Side-chain swaps in a minibinder against a phage ABA sandwich domain

This site on a bacterial phage ABA sandwich domain-containing protein posed a problem of mixed chemistry. Aromatic and aliphatic side chains lay among arginines, lysines and other polar groups, so a binder had to cover greasy surface while compensating any polar group that it cut off from water.

Target sequence: MKIQATRKQYIPTWVNADILEELWKVNHSFYVESWVGEPRIGWFAYDIPDVRTGFHTADMYLKEIDGKLTVGFINGRHRTRWLLSKSLNFLPVGLEDSHFEKACEIGLAVARVLGHEEIEL

Starting minibinder, 71 residues: QLSPEEKRIIAQTIYAYAIFRRGGVKNAYRALDIFDELMKIATSPLAEAFIDLVLEIIDDDDPLGDDDDDQ

Predicted structure:
Amino acid sequence: MKIQATRKQYIPTWVNADILEELWKVNHSFYVESWVGEPRIGWFAYDIPDVRTGFHTADMYLKEIDGKLTVGFINGRHRTRWLLSKSLNFLPVGLEDSHFEKACEIGLAVARVLGHEEIEL
Amino acid sequence: QLSPEEKRIIAQTIYAYAIFRRGGVKNAYRALDIFDELMKIATSPLAEAFIDLVLEIIDDDDPLGDDDDDQ
């Protein structure tokens, strides 16, 4: 299925799952440790009725809590946890555009998602 | 029966949700700051469950996910 930004400022990015997990745990208030059940209808695009033709990425940004690097989400914590439950080494996340270089420096971001790239979910 | 603290947290959660629904990244950050504070002070299972439900609703149905209009 296509990988689609939810917000324009949050560019789809391939992120390292293990590094994302480590950073996210620092943000205790917004950390989601599990997702059980069906993925939600609002996480996908349906260009064809009843067919998941696209995936809407979360809106993630870098932040600090008590001097420690972590991540925050405007939206998409639960869909991100669902992706993490699939044992992917890399997953697509919408990353605040101004944070891409820093995310690469810390190993969180690998590359931007290219316009022809798709994911099977 | 809801405690006075539960009533306050529920009311502030609805207020944060209304701010988020106005749209735009600025309003989203304002709402998230309120949600963060509410999650730190919530001690009742009902209050925690209500905050979590509202955040799950946002994750499922973000009607202003397109920020072409900076609002």

All structures and outcomes here were computed, and they remain plausible predictions that no measurement has checked. Each design was made from, and compared with, the best one so far, called the template.

The first design swapped aspartate 59 to histidine in the binder's third helix. The aspartate had formed a salt bridge with target Arg79, hydrogen-bonded to Trp43, Asn75 and the Gly76 backbone, and rested against His78. Judged against the template, the variant's predicted hold on the target was looser. No reliable binding pose emerged, probably because a bulkier, mostly neutral ring suited this basic pocket poorly.

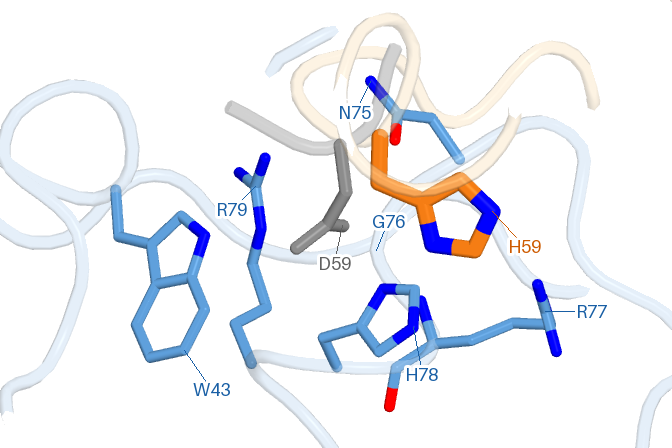
Aspartate 59 (gray) to histidine (orange), laid onto the template's pose, with target Trp43 and Asn75 through Arg79 in blue. In every panel, a dashed line is a polar contact in that particular model; the discussion ignores those that don't recur across predictions.

In the second helix, leucine 32 to lysine replaced a side chain that had lain against target Phe30 and Ile74. With this swap, the binder was predicted to hold the target less firmly. It could not be placed with confidence, which suggested a cost for bringing a charge onto nonpolar surface.

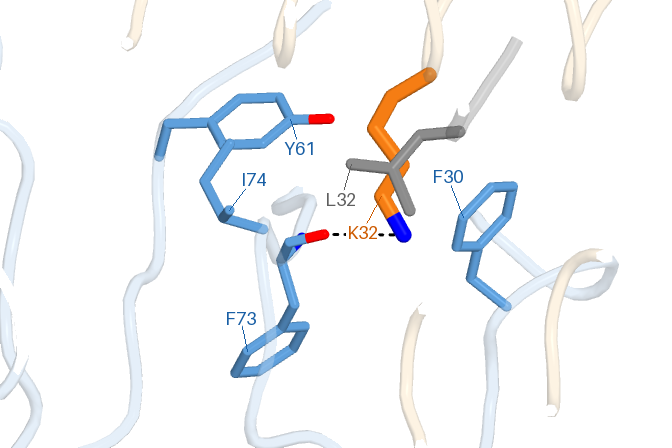
Leucine 32 to lysine, with target Phe30, Tyr61, Phe73 and Ile74.

Leucine 32 to tyrosine altered the same contact with target Phe30 and Ile74. In this variant, the modelled bond with the target was about as strong as in the template. The binder took a different pose, with the tyrosine against target Arg7, Ile74 and Asn75. The ring apparently offered packing that lysine could not, but the template kept its leucine.

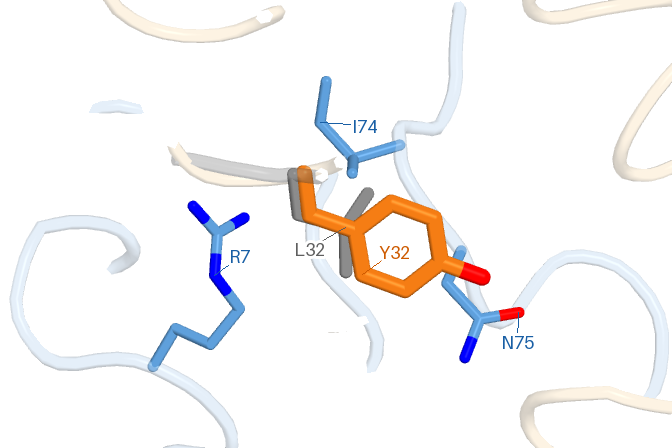
Leucine 32 to tyrosine, the old binder laid onto the new pose, with target Arg7, Ile74 and Asn75.

A turn earlier in that helix, alanine 28 to glutamine enlarged a residue that had touched target Ile74. The variant was computed to bind less strongly than the template. Its pose was uncertain; there may have been too little room for a long polar side chain where a methyl group had fitted.

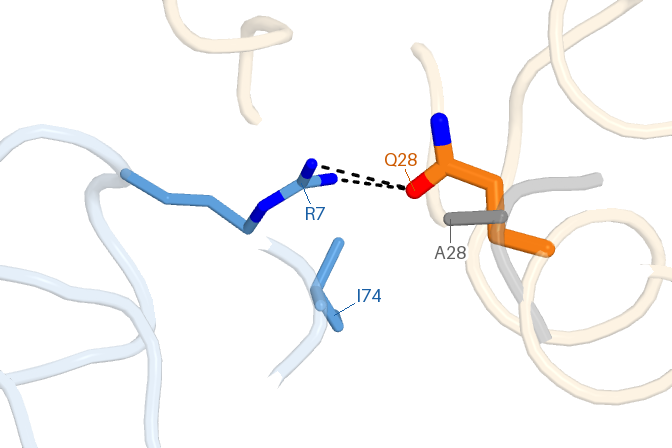
Alanine 28 to glutamine, with target Arg7 and Ile74.

Aspartate 36 to histidine, also in the second helix, changed a residue that had hydrogen-bonded to target Ser29 and leaned on Phe30. Compared with the template's, the expected grip on the target was looser. No dependable arrangement was found, and the ring perhaps could not reproduce the short carboxylate's hydrogen-bond geometry.

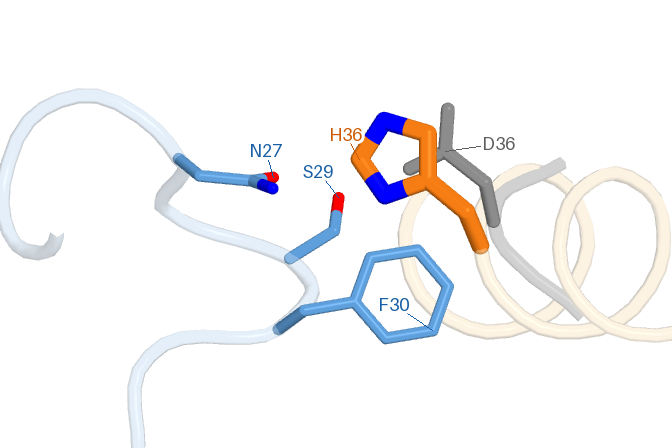
Aspartate 36 to histidine, laid onto the template's pose, with target Asn27, Ser29 and Phe30.

The next design swapped leucine 55 to tryptophan in the third helix, where the leucine had only grazed target Phe30, Arg77 and His78. With tryptophan, the modelled binder held the target less firmly. It had no well-defined pose, possibly because the indole was too large for the gap.

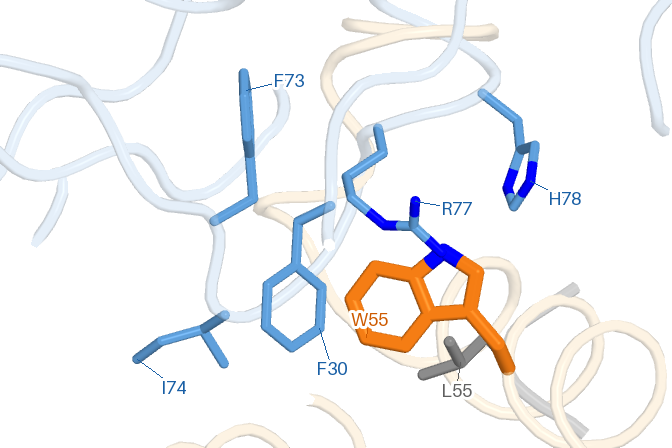
Leucine 55 to tryptophan, laid onto the template's pose, with target Phe30, Phe73, Ile74, Arg77 and His78.

Valine 25 to glycine concerned a second-helix residue that had sat against target Ile74. In the glycine variant, the predicted bond with the target was weaker than in the template. No trustworthy pose resulted. Glycine offered no side chain for contact and may also have made the helix less stable.

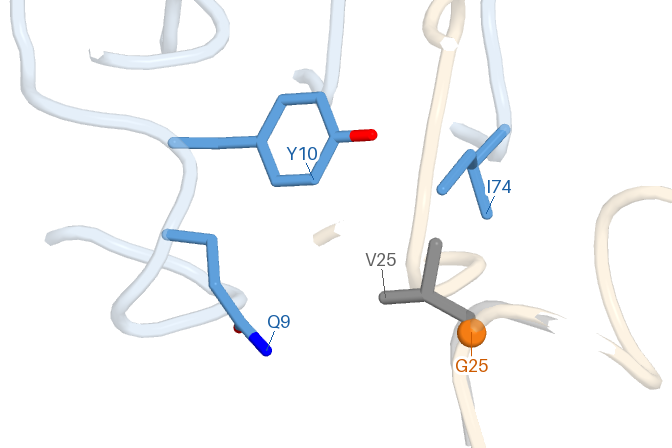
Valine 25 to glycine, laid onto the template's pose, with target Gln9, Tyr10 and Ile74.

One design combined leucine 55 to asparagine, aspartate 59 to glutamine and leucine 64 to glutamine. Binder Leu55 had skimmed the target, Asp59 had paired with target Arg79, and Leu64, in the tail after the third helix, had no lasting partner. This variant was predicted to bind less strongly than the template, and its placement was unresolved. Losing the charge at position 59 was a plausible cause, in line with the histidine result there, but the swaps could not be separated.

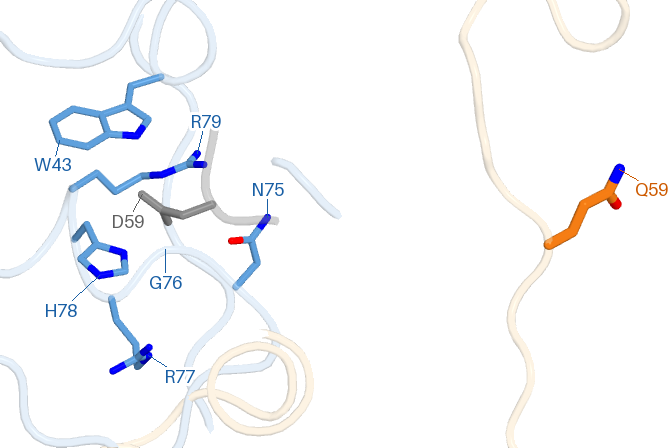
Aspartate 59 to glutamine, laid onto the template's pose, with target Trp43 and Asn75 through Arg79.

Tyrosine 29 to histidine changed a second-helix ring that had hydrogen-bonded to target Tyr10 and packed against Tyr61 and Ile74. Judged against the template, the computed hold was firmer, and this design became the template. The histidine rested on target Tyr61. Elsewhere, binder Asp59 gained packing and a salt bridge with target Arg77, while binder Phe35 left target Phe30 and binder Asp62 lost its hydrogen bond to target Asn75. The smaller ring may have let the binder settle differently, since its own contacts did not explain the gain.

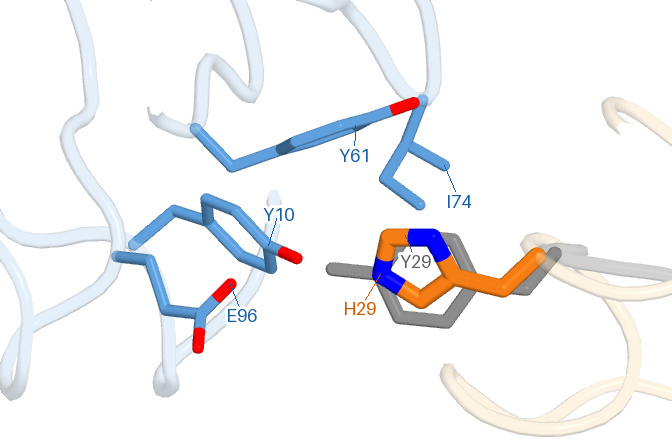
Tyrosine 29 to histidine, with target Tyr10, Tyr61, Ile74 and Glu96.

Valine 25 to asparagine, glutamate 56 to aspartate and aspartate 62 to proline came together. In the new template, the valine had touched target Tyr10, the third-helix glutamate had paired with target Arg40 and lain against His78, and the tail aspartate had no steady contact. With these swaps, the binder was predicted to hold the target more firmly, and all were carried forward.

Binder Asn25 packed against target Gln9 and Tyr10 and hydrogen-bonded to Tyr10 and Glu96. Binder Asp56 kept the glutamate's contacts and added a hydrogen bond to target His78, while the proline found no regular partner. Binder His29 now hydrogen-bonded to target Glu96, and the backbones of binder Asp59 and target Gly76 bonded to each other. Binder Asp36 traded target Ser29 for a salt bridge with Lys63, and binder Asp68 lost its bridge to target Lys8. The added hydrogen bonds probably helped, though no single swap could be credited.

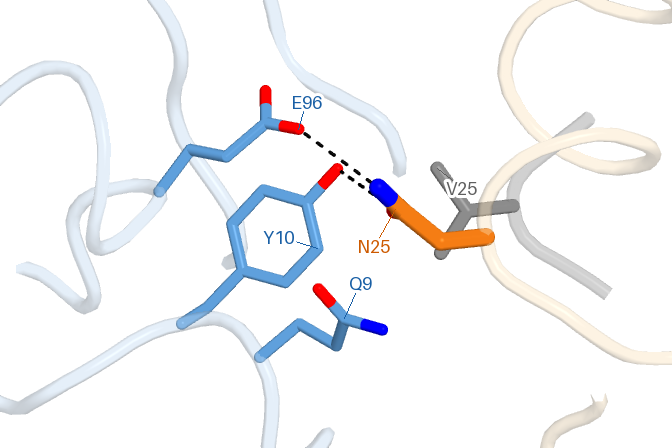
Valine 25 to asparagine, with target Gln9, Tyr10 and Glu96.

Glutamine 71 to tryptophan changed the tip of the tail, which had made no persistent contact. In this variant, the expected bond with the target was about as strong as in the template, which was retained. The tryptophan found no partner either, presumably remaining in solvent.

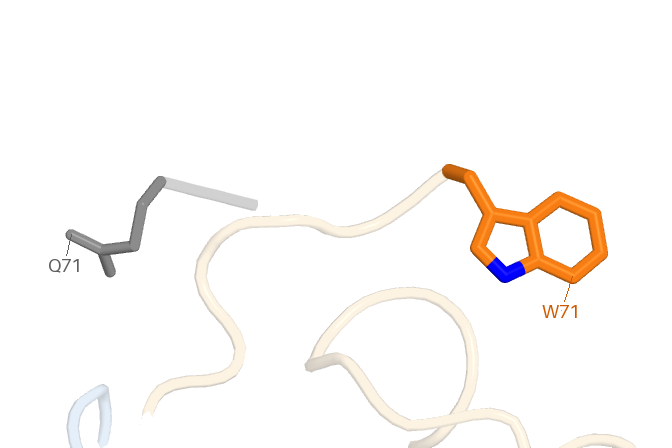
Glutamine 71 to tryptophan, the old binder laid onto the new pose, with no target residue near enough to draw.

Another design joined histidine 29 to isoleucine, aspartate 36 to tyrosine and aspartate 56 to serine. The histidine had hydrogen-bonded to target Tyr10 and Glu96 and touched Tyr61 and Ile74, while the aspartates had formed salt bridges with target Lys63 and Arg40, respectively. The variant was computed to bind far less strongly than the template, and no credible pose was found. Removing polar links from both helices at once was the likely reason, with each swap's share unknown.

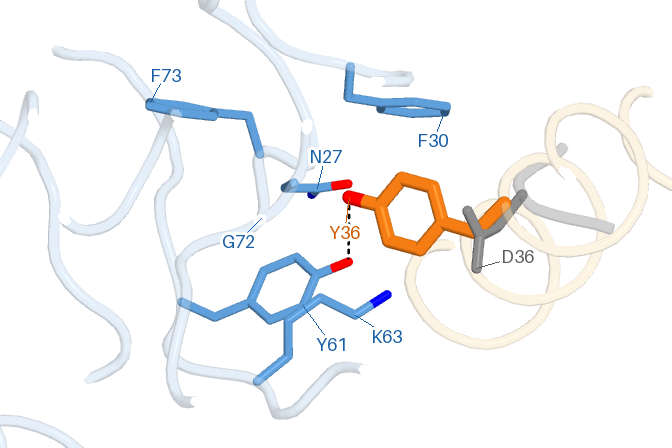
Aspartate 36 to tyrosine, with target Asn27, Phe30, Tyr61, Lys63, Gly72 and Phe73.

Leucine 32 to phenylalanine was then combined with aspartate 59 to glutamate and leucine 64 to methionine. Binder Leu32 had touched target Ile74, and binder Leu64 had brushed target Thr6 and Arg7. The aspartate had paired with target Arg77 and hydrogen-bonded along the backbone from Gly76 to His78. Against the template, the predicted hold was far looser.

The phenylalanine contacted target Phe30, Phe73 and Ile74, and the methionine just reached Thr6. The glutamate's backbone partners were now target His78 and Arg79, and its salt bridge was with Arg79. Binder Asp52 picked up target Arg77, but binder Asp36, Asp56 and Asp60 lost contacts with target Phe30, His78 and Trp43, respectively. The longer acid may have pushed this network out of register, although the other swaps could also have contributed.

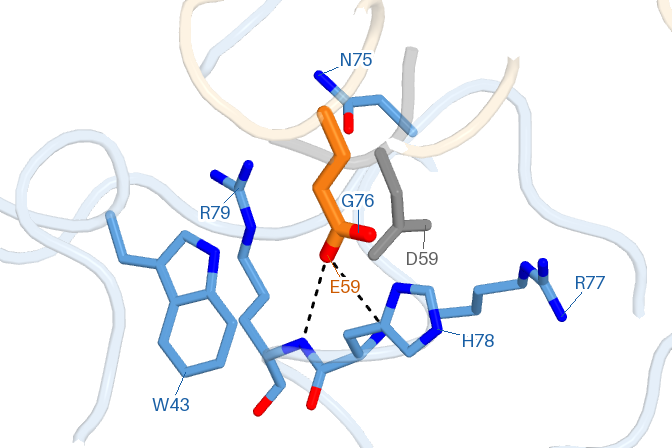
Aspartate 59 to glutamate, with target Trp43 and Asn75 through Arg79.

Asparagine 25 to phenylalanine was tried alone, at the residue that had hydrogen-bonded to target Tyr10 and Glu96. With phenylalanine, the modelled binder held the target far less firmly. The ring lay against target Gln9, Tyr10 and Glu96 without hydrogen bonding. Despite some new packing elsewhere, binder His29 lost its bond to target Glu96, and binder Asp59 its bond to the target's His78 backbone. This suggested that covering Glu96 without supplying a donor was costly.

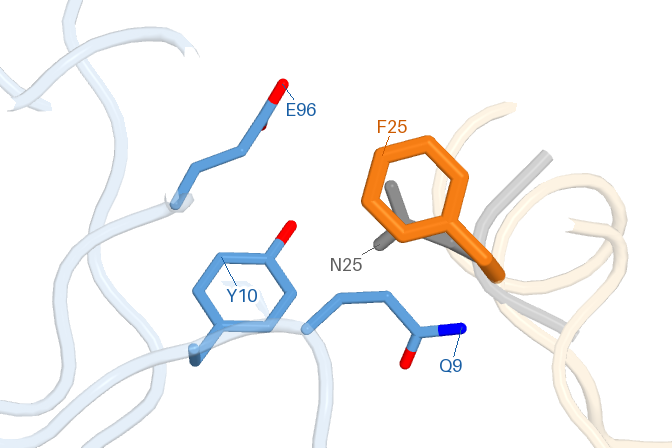
Asparagine 25 to phenylalanine, with target Gln9, Tyr10 and Glu96.

Aspartate 68 to asparagine neutralized a tail residue that had hydrogen-bonded to target Gln9. In this variant, the computed bond with the target was about as strong as in the template, and the swap was not kept. The asparagine made no lasting contact, so the original hydrogen bond had probably contributed little.

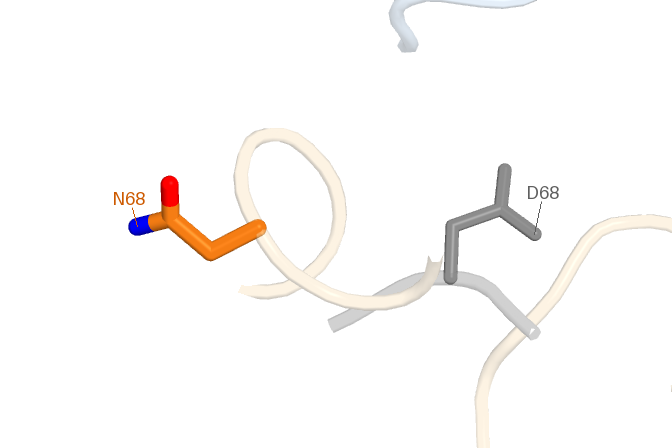
Aspartate 68 to asparagine, the old binder laid onto the new pose, with no target residue near enough to draw.

Proline 63 to phenylalanine changed a tail residue that had rested on target Thr6 and His56. The variant was predicted to bind more strongly than the template and replaced it. The phenylalanine kept the same partners, perhaps covering them more fully. Hydrogen bonds appeared from the binder's Pro62 backbone to target Thr6 and from binder Asp59 to target His78. Binder Asp36 returned from target Lys63 to Ser29, and binder Leu32 left target Ile74. Freeing the backbone from proline's ring may also have helped the tail settle.

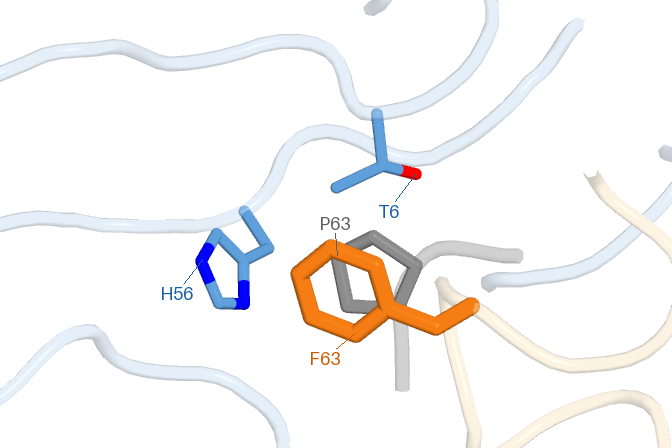
Proline 63 to phenylalanine, with target Thr6 and His56.

That design was the best overall, with a confidently modelled interface and predicted binding far stronger than at the start. It carried valine 25 to asparagine, tyrosine 29 to histidine, glutamate 56 to aspartate, aspartate 62 to proline and proline 63 to phenylalanine.

Final sequence: QLSPEEKRIIAQTIYAYAIFRRGGNKNAHRALDIFDELMKIATSPLAEAFIDLVLDIIDDDPFLGDDDDDQ

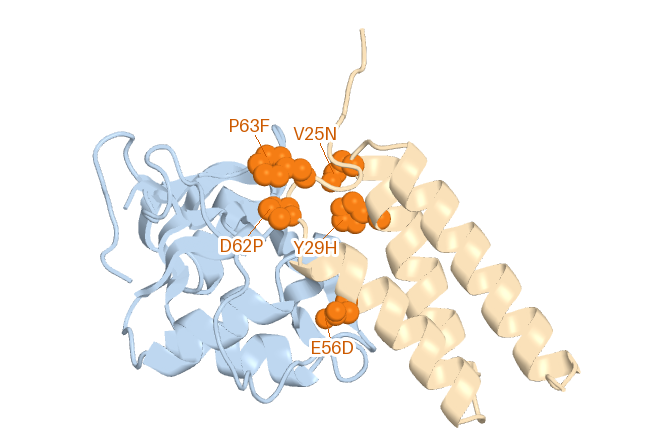
The final complex, with the target pale blue, the binder pale orange and the side chains that differ from the start as orange spheres.

The predictions favored short acids on the binder's third helix, where Asp56, Asp59 and Asp60 met target Arg40, Trp43 and the stretch from Gly76 to Arg79. On the second helix, they favored compact hydrogen-bonding residues, with Asn25 and His29 facing target Tyr10 and Glu96, and binder Asp36 facing target Ser29. Nonpolar binder residues covered the greasy patch, Phe20 and the small Ala28 on target Ile74, and Leu32, Met39 and Leu55 on target Phe30. In the tail, an aromatic ring at position 63 suited target Thr6 and His56, whereas swaps at 68 and 71 made little difference.

The predictions argued against glycine or phenylalanine at binder position 25, lysine at 32, histidine at 36, and added bulk at 28 or 55. They also disfavored every design that replaced Asp59, including one that kept its charge.